# Tuning an antibody Fv against a cyanobacterial transposase

The target is an IS200/IS605 family transposase from Cyanobacteriota, possibly one domain of it.

Target sequence: MKYSLNKGRSCVYKISLHLVFVTKYRKCAITPEMLEVMEECMGSICEGMECQLEEFNGEADHVHLLVDLSPKVAPSVLVNSLKSVSSRKMRQQFGKHLSQFYWGKPQFWSKAYCAVSTGGAPMRVVKRYIQNQDTPLAPPNHRFGRGMRG

Starting antibody, heavy and light variable domains: VH: EVQLVESGGGVVQPGRSLRLSCAASGFTFGNARMHWVRQAPGKGLEWVAVISTYSVLTYYADSVKGRFTISRDNSKSTLYLQMNNLRAEDTAVYYCAREERNYGFGPTRLFRYLDYWGQGTLVTVSS VL: QSVLTQPPSVSAAPGQKVTISCSGSSSKLARRRMSWYQQLPGTAPKLLIYDNNKRPSGIPDRFSGSKSGTSATLGITGLQTGDEADYYCGTYDASTHSIVFGGGTKLTVL

Predicted structure:
């Protein structure tokens, strides 16, 4: 396993965080157009917090992120920013579409999320899992075939 | 073989308009973000604008914002740049360039780069 | 906005090694990935290096890239007269949604 290390003021580090966000009620509300905006938005948030969004993939009801995390940033702080800002952006740009699923309420992401540190796992394995995720398609019954590839 | 061919350049007076086109072939045009980059004579590269695959994101350099409009027609595999109120400092060779999002077996990268460029079209703005 | 600084020119003899530097002052550059572009005289730019150190298909391994902190380096070994060109570093700025290029370095092969 090989990965590049970051150099801080007094340390050399690599902290990778795998995040999974699921839509509220697992609605299949995410379109390819929404994924474009979402990826850009989350990339900007990460960079503004001295982190880096390295990989992004999504389906109709969830997204996966691989983030190079600054040791100065608590994961929960990053997650809260990613969720709140992206939810607002989705409602601003795709509000008419989202009204079919949430009836205009300020809901998008489930409160729960999955966060896994990749420090003990090969980066190649985590990246391959993310890369093998499909873009949003038909209803959720397809997700059973994807989650166990590695 | 990926090909990008720009057209529509020419000599125009300040304040006038031009529309550049970039014809794409050899790849699925709708899968790529597309950019315009310009190069004034004897100078370096200056990024101008980008448009996403579904046209839901467009961004412009401050030097052209409000005057230039990037657009695309995926059914014709063509990228456009509408340039209004041209100024002398807009004189440059204009390149269209492809931003590929690693769709093969490699990792999906969010580190944007321009993997293919056209040969450019010259725009000269002079009185 | 970040500025990427490159030396205006470098030179070396055929068969030699040369390096071209690219640096910026923004701390955000430490996490960004650098790309390099070659522009032969009278032609369009061509991607030479992406993701700091990776070569597209068709780029010989005598071209290499590295990055440490906010500074990146393009290395060229076994210089050939056909390598005489302008070289630009570039990076994506997610806050402005733009590509930032260095000022370019003219390589002369003597």
């Amino acid at each position: 396993m090989k990965y590049s290390l970051n150099k801080g003021r007094s340390c050399v580090y690599k902290i990778s965080l795998h995040l999974v966000f699921v839509t509220k009620y697992r609605k299949c509300a995410i379109t390819p157009e929404m994924l474009e905006v979402m990826e850009e938005c989350m990339g900007s948030i990460c960079e503004g917090m001295e982190c880096q969004l390295e990989e992004f993939n999504g389906e109709a009801d969830h997204v996966h992120l691989l983030v190079d995390l600054s040791p100065k940033v608590a994961p929960s702080v990053l997650v809260n920013s990613l969720k709140s800002v992206s939810s607002r952006k989705m409602r601003q740009q795709f509000g008419k579409h989202l009204s079919q699923f949430y009836w205009g309420k300020p809901q998008f992401w489930s409160k729960a999320y999955c966060a896994v540190s990749t420090g003990g796992a090969p980066m190649r394995v985590v990246k391959r899992y993310i890369q093998n995720q499909d873009t949003p398609l038909a209803p959720p019954n397809h997700r059973f075939g994807r989650g166990m590839r590695g | 073989e990926v090909q990008l061919v720009e057209s529509g350049g020419g000599v125009v007076q300040p304040g006038r308009s031009l529309r550049l086109s970039c014809a794409a072939s050899g790849f699925t045009f709708g899968n790529a973000r597309m950019h315009w980059v310009r190069q004034a004579p004897g100078k370096g590269l200056e990024w101008v604008a980008v448009i996403s695959t579904y046209s839901v994101l467009t961004y412009y350099a401050d030097s052209v914002k409000g005057r230039f409009t990037i657009s695309r027609d995926n059914s014709k595999s063509t990228l456009y740049l509408q340039m209004n109120n041209l100024r002398a400092e807009d004189t440059a060779v204009y390149y269209c360039a492809r931003e590929e999002r690693n769709y093969g077996f490699g990792p999906t990268r969010l580190f944007r780069y321009l993997d293919y460029w056209g040969q450019g079209t010259l725009v000269t703005v002079s009185s | 906005q970040s500025v990427l600084t490159q030396p205006p020119s470098v030179s070396a003899a055929p068969g030699q090694k040369v390096t071209i530097s690219c640096s910026g002052s923004s701390s955000k550059l430490a996490r960004r990935r650098m790309s390099w572009y070659q522009q032969l005289p009278g032609t369009a730019p061509k991607l030479l290096i992406y993701d700091n150190n990776k070569r597209p298909s068709g780029i010989p391994d005598r071209f290499s890239g590295s990055k440490s902190g906010t500074s990146a380096t393009l290395g060229i070994t076994g210089l050939q007269t056909g390598d005489e060109a302008d070289y630009y570093c570039g990076t994506y700025d997610a806050s402005t949604h733009s590509i930032v290029f260095g000022g370019g370095t003219k390589l002369t092969v003597l």

Residues are numbered sequentially along each chain. No binding measurements support anything below: the structures and the affinity outcomes are all computed predictions.

## 1. Heavy P107F

Here's what P107F in the heavy chain does to this binder: it is predicted to keep affinity about the same. The starting antibody stays as the reference, with Pro107.

Residue 107 sits in CDR-H3, where the proline packs on the target's Glu55. Phenylalanine keeps that contact and adds the target's Lys127. The extra reach may count for little because a greasy ring gains only modestly from charged neighbors.

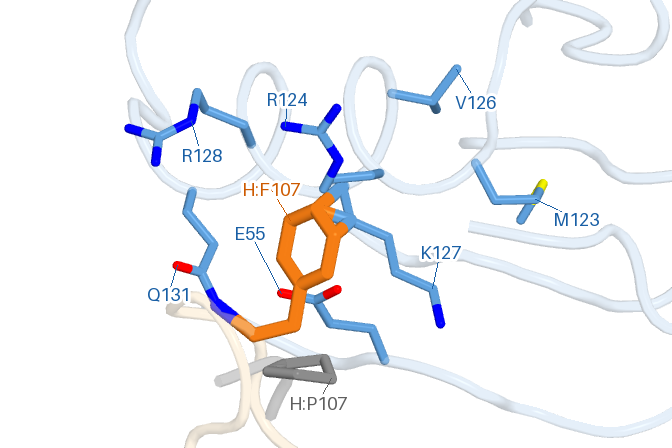
Close-up of heavy P107F, with the old side chain in gray, the new one in orange and target residues, including Glu55 and Lys127, in blue. Here and below, any dashes link polar atoms that lie close in one sampled model; a bond that most other predictions lack is treated as absent in the text.

## 2. Heavy Y59H

What Y59H in the heavy chain does, basically, is boost predicted binding. The mutant becomes the new reference.

In CDR-H2, Tyr59 packs on the target's Glu40. His59 still packs there and also hydrogen-bonds to it. The pose shifts too: heavy Arg109 gains a salt bridge with target Glu55, while heavy Arg33, heavy Arg112 and light Tyr92 let go of Glu40. A smaller, more polar ring plausibly suits a glutamate better than tyrosine does, though the shift may share the credit.

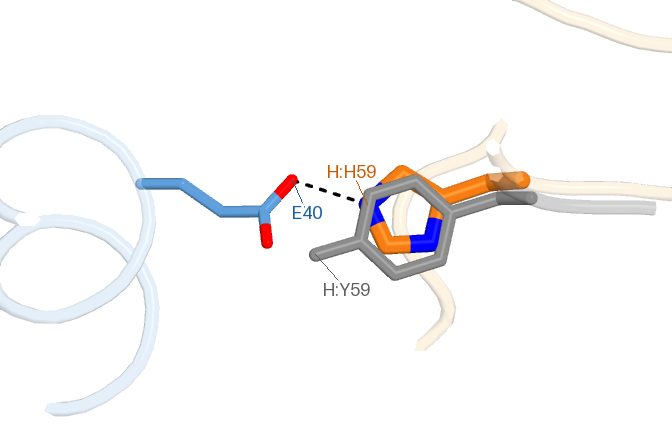
Close-up of heavy Y59H beside the target's Glu40.

## 3. Heavy V56L, heavy L57S and light R32F

The V56L, L57S and light R32F variant is predicted to bind much less strongly than the reference, which stays in place.

Two mutations fall in CDR-H2. Leu56 keeps packing on the target's Glu33 and Val37, reaches Phe94, and its backbone hydrogen-bonds to Glu36. Ser57 swaps leucine's packing on Glu36, Val37 and Glu40 for a hydrogen bond to Glu40. In CDR-L1, Arg32 has a salt bridge with target Glu47, and Phe32 can only pack on it. Losing that charge pairing is a likely contributor, but the three mutations are not separated, and the pose shifts as well.

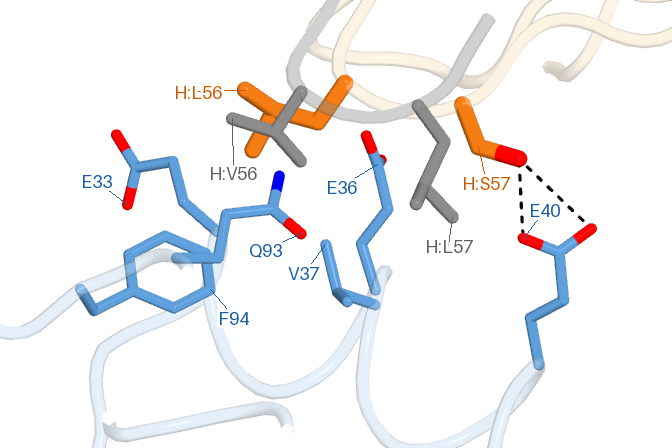
Close-up of heavy V56L and L57S near the target's Glu33, Glu36, Val37, Glu40 and Phe94.

## 4. Heavy R33H and heavy R101K

Tagged R33H and R101K, both in the heavy chain; the binder is now predicted to bind the target about as before. The reference keeps both arginines.

Arg33 in CDR-H1 and Arg101 in CDR-H3 each form a salt bridge with the target's Glu39. His33 gives that up and is left with only a slight touch on Glu36, while Lys101 preserves its own bridge. Heavy Arg109 also loses its bridge to target Glu55. Perhaps Glu39 tolerates the change because other positive side chains, Lys101 and Arg112, still pair with it.

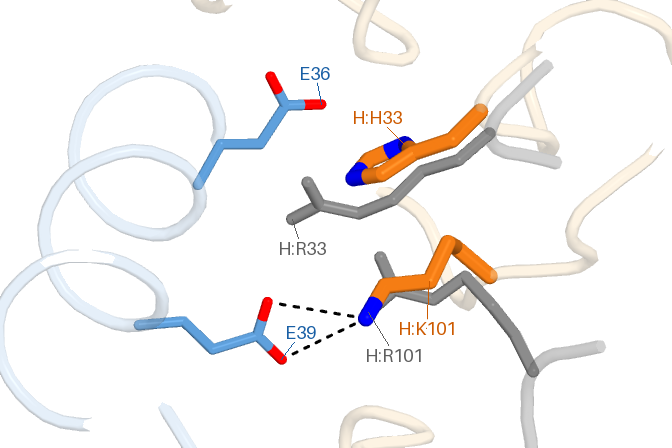
Close-up of heavy R33H and R101K near the target's Glu36 and Glu39.

## 5. Heavy L110S, light R31F and light H97S

Predicted affinity after L110S, light R31F and light H97S stands below that of the reference, which is retained.

Leu110, in CDR-H3, packs across the target's Glu39, Leu53, Glu54, Glu55 and Phe56, and Ser110 leaves only faint contact with the three glutamates. In CDR-L1, Arg31 has a salt bridge with target Asp68 and a side-chain hydrogen bond to the backbone of Glu50; Phe31 merely packs on Glu50. In CDR-L3, Ser97 trades packing on Glu40 for a hydrogen bond to it. The drop fits the loss of both a large greasy contact and a charged one, without showing which matters more.

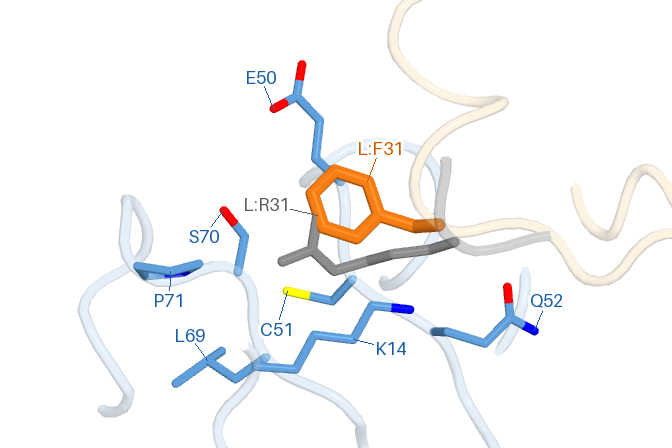
Close-up of light R31F near the target's Glu50, Cys51, Gln52 and Ser70.

## 6. Heavy R109K, heavy F111Y and light A94E

Here's what R109K, F111Y and light A94E do to this binder: together, they are predicted to leave affinity roughly unchanged. None is carried forward.

Lys109 keeps the CDR-H3 salt bridge with target Glu55. Phe111, in the same loop, packs on Glu54, a contact Tyr111 does not hold. In CDR-L3, Glu94 retains alanine's backbone hydrogen bonds to target Ser44 and Glu47, and adds a hydrogen bond to Gln52 and packing on Gly43. The flat result may reflect gains and losses that cancel.

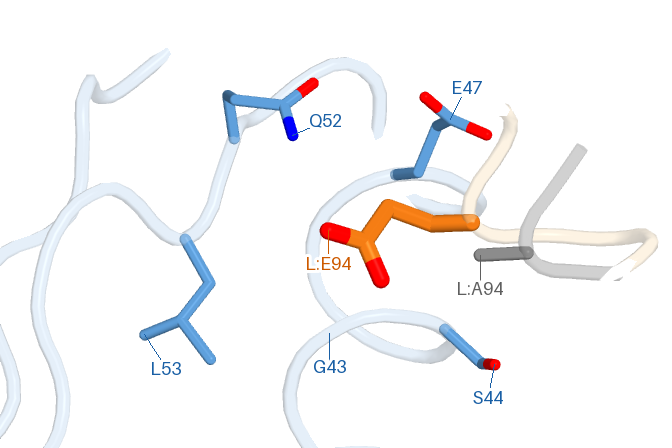
Close-up of light A94E near the target's Gly43, Ser44, Glu47 and Gln52.

## 7. Heavy Y54L, heavy F105S and heavy P107F

What Y54L, F105S and P107F do, basically, is boost predicted binding as a set. This mutant becomes the new reference.

In CDR-H2, Leu54 repeats what Tyr54 does: it packs on the target's Pro32, Glu33 and Glu36, and its backbone hydrogen-bonds to Glu36. Residue 105, in CDR-H3, has no lasting target contact before or after. Phe107 packs on Glu55, as proline does, and now on His64 as well. That aromatic neighbor might help, but P107F alone was neutral on the starting antibody, and here the pose also shifts, so the gain belongs to the set.

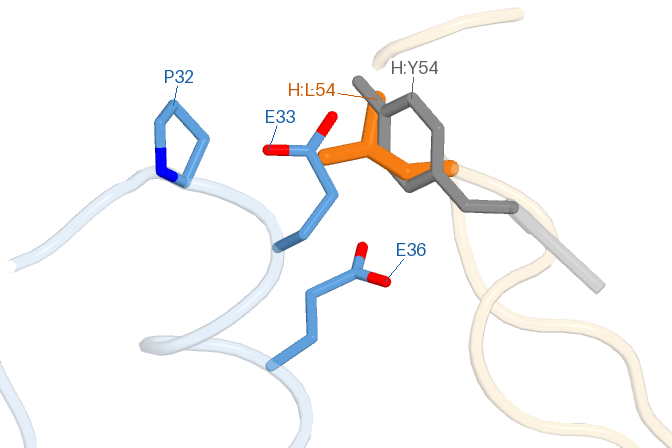
Close-up of heavy Y54L against the target's Pro32, Glu33 and Glu36.

## 8. Light R31S and light H97Q

The light R31S and H97Q variant is predicted to bind less strongly than the reference, which remains unchanged.

Arg31 is a busy CDR-L1 residue: it has a salt bridge with the target's Asp68, hydrogen bonds to Tyr13 and the backbone of Glu50, and packing on several neighbors. Ser31 keeps only light contact with Glu50, Cys51 and Gln52. In CDR-L3, Gln97 packs on Glu40 just as His97 does. The short, uncharged serine is therefore the likelier source of the loss.

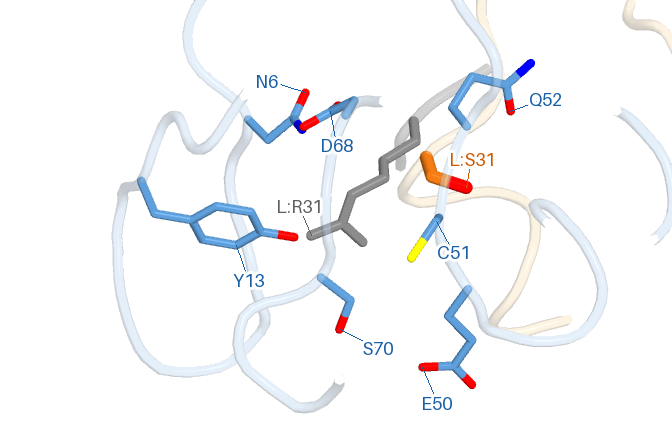
Close-up of light R31S near the target's Tyr13, Glu50, Cys51, Gln52 and Asp68.

## 9. Light A30Q

Tagged A30Q in the light chain; the binder is now predicted to bind the target much as before. Ala30 stays in the reference.

This CDR-L1 residue sits at the margin, with alanine just brushing the target's Asn6. Gln30 makes no lasting contact at all. With so little interaction to lose, a flat result is unsurprising.

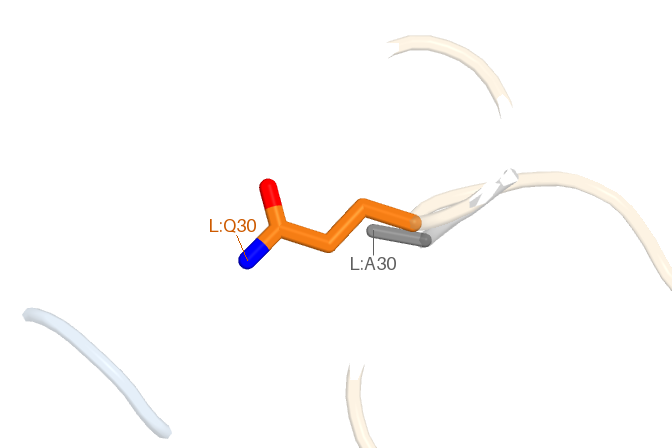
Close-up of light A30Q, with no target residue close enough to be drawn.

## 10. Heavy R33V, heavy G106R and heavy T108S

Predicted affinity after R33V, G106R and T108S stands below that of the reference, so all three are dropped.

In this reference Arg33 only grazes the target's Glu36 and Glu39, and Val33 has no lasting contact. In CDR-H3, Arg106 keeps glycine's backbone hydrogen bond to target Asn57, and Ser108 keeps threonine's backbone pairing with Phe56. These contacts do not explain the drop, especially as histidine at heavy 33 was tolerated earlier alongside R101K.

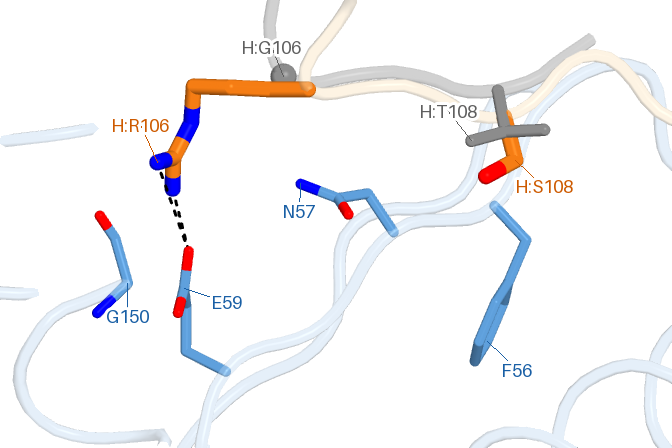
Close-up of heavy G106R and T108S near the target's Phe56 and Asn57.

## 11. Heavy R33G, heavy R112I and light R32H

Here's what R33G, R112I and light R32H do to this binder: the combination is predicted to lower affinity severely. The reference stands.

In the reference, Arg112 of CDR-H3 has a salt bridge with the target's Glu39, light Arg32 has one with Glu47, and Arg33 lies close to Glu36 and Glu39. The mutant's predicted structure is too uncertain for its new contacts to be read. Still, replacing three arginines that face acidic residues offers a plausible reason for the fall.

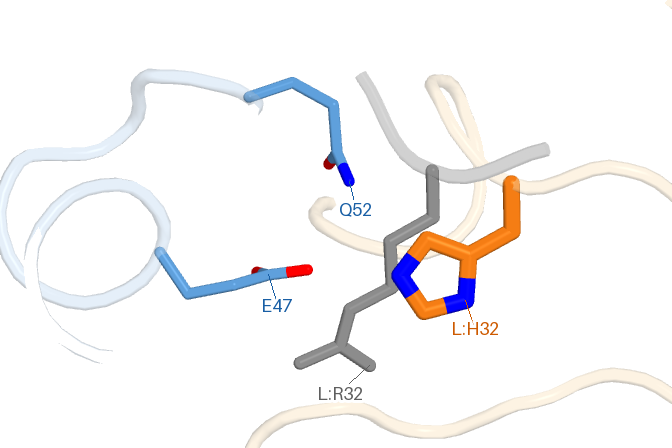
Close-up of light R32H near the target's Glu47 and Gln52.

## 12. Heavy F111N and heavy R112I

What F111N and R112I do, basically, is reduce predicted binding by a wide margin. Neither is kept.

Both belong to CDR-H3. Phe111 packs on the target's Glu54 and Arg112 has its salt bridge with Glu39; Asn111 and Ile112 hold no lasting contact. The pose shifts, and heavy Phe107 and Leu110 lose packing on Glu55 and Glu39 respectively. Isoleucine cannot replace arginine's charge, which probably matters here, although F111N is never tested alone.

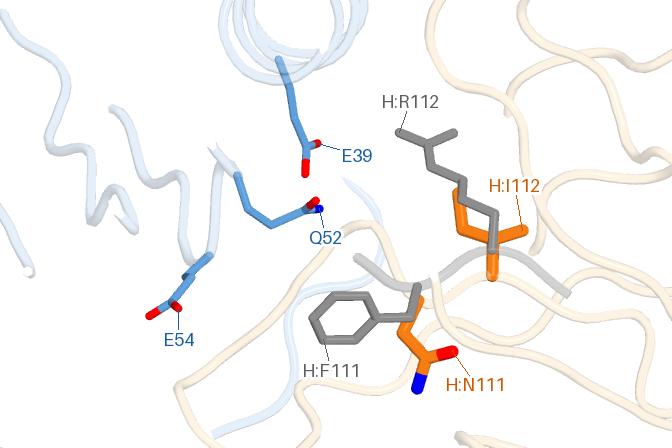
Close-up of heavy F111N and R112I near the target's Glu39, Gln52 and Glu54.

## 13. Heavy L110Y and light H97K

The L110Y and light H97K variant is predicted to bind more strongly than the reference, and it takes over that role.

Tyr110 retains leucine's packing on the target's Glu39, Leu53 and Glu54, along with the backbone pairing to Glu54. It gives up Glu55 and gains Gly43. Lys97, in CDR-L3, packs on Glu40 as histidine does. Lysine's positive charge near that glutamate may help, but the two mutations are not separated.

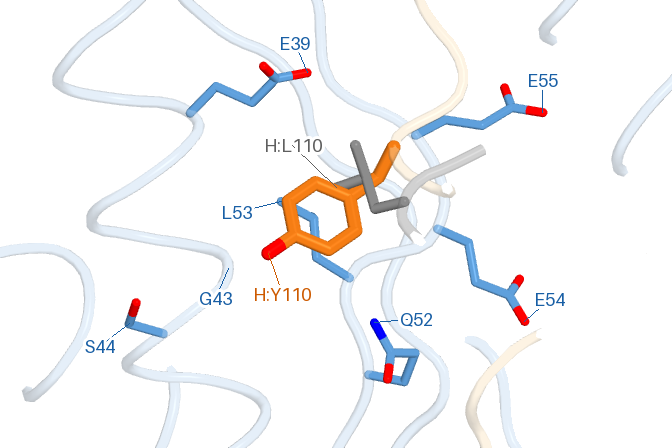
Close-up of heavy L110Y near the target's Glu39, Gly43, Leu53 and Glu54.

## 14. Heavy L57N, heavy F111G and light R32Y

Tagged L57N, F111G and light R32Y; the binder is now predicted to bind the target far less readily. The reference is unchanged.

Leu57 packs on the target's Glu36, Val37 and Glu40, Phe111 on Gln52 and Glu54, and light Arg32 has its salt bridge with Glu47. The mutant's modelled pose is too uncertain to compare contacts. Two hydrophobic side chains and a charge are removed together, a plausible but undivided explanation.

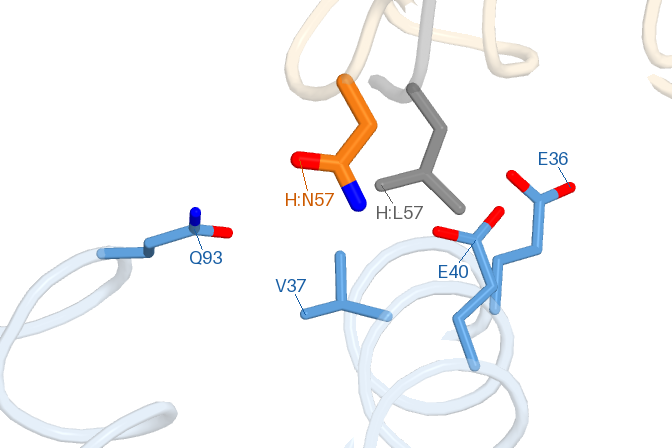
Close-up of heavy L57N near the target's Glu36, Val37 and Glu40.

## 15. Heavy L54E, heavy F111W and light A30V

Predicted affinity after L54E, F111W and light A30V stands below that of the reference, which holds.

Glu54 keeps leucine's packing and backbone hydrogen bond, but brings a negative charge close to the target's Glu33. Trp111 has only weak contact with Gln52 and Glu54, and Val30 has none that lasts. Repulsion between the two glutamates is the most direct explanation, with F111W a possible accomplice.

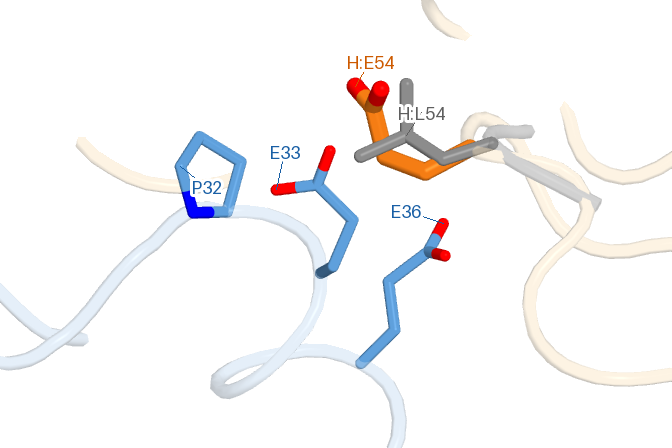
Close-up of heavy L54E near the target's Pro32, Glu33 and Glu36.

## The final design

The overall best is the mutant from trial 13. It carries Y54L, Y59H, F105S, P107F and L110Y in the heavy chain and H97K in the light chain, and its predicted affinity is far above that of the starting antibody.

Final antibody, heavy and light variable domains: VH: EVQLVESGGGVVQPGRSLRLSCAASGFTFGNARMHWVRQAPGKGLEWVAVISTLSVLTHYADSVKGRFTISRDNSKSTLYLQMNNLRAEDTAVYYCAREERNYGSGFTRYFRYLDYWGQGTLVTVSS VL: QSVLTQPPSVSAAPGQKVTISCSGSSSKLARRRMSWYQQLPGTAPKLLIYDNNKRPSGIPDRFSGSKSGTSATLGITGLQTGDEADYYCGTYDASTKSIVFGGGTKLTVL

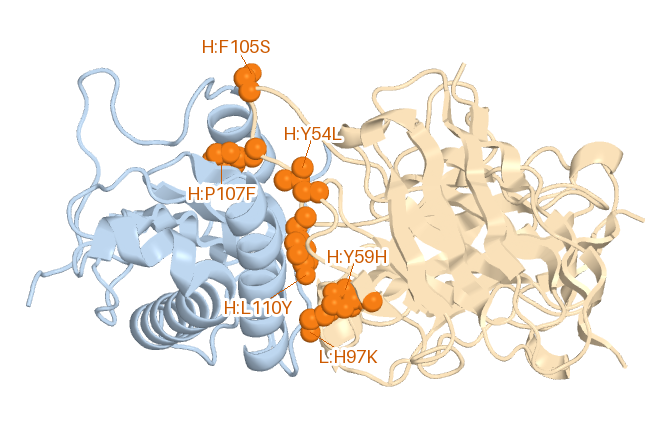
The whole final complex, with the target in pale blue, the binder in pale orange and the side chains that differ from the start as orange spheres.

## What this target wants from a binder

The surface is rich in glutamates, and the predictions favor positive charge opposite them. Light Arg31 and Arg32 look important: every replacement tried at either position falls in a mutant predicted to be weaker, though always in company. Heavy Arg112 follows the same pattern with isoleucine. Around Glu39 there is some slack, since histidine at heavy 33 and lysine at heavy 101 are tolerated together.

CDR-H2 appears to want hydrophobic side chains at 54 and 57, and histidine at 59, the clearest single predicted gain. In CDR-H3, position 110 favors a large side chain, with tyrosine in a mutant predicted to be stronger and serine in one predicted to be weaker. Phenylalanine at 107 is neutral alone but part of a successful set. Position 111 is less settled: tyrosine sits in a neutral set, while asparagine, glycine and tryptophan sit in sets with lower predicted affinity.

Light 97 may welcome lysine, and light 30 seems to matter little. The main things to avoid, on these predictions, are trading away the arginines that pair with acids and placing a new acid beside Glu33. That last warning is local, because glutamate at light 94 was tolerated.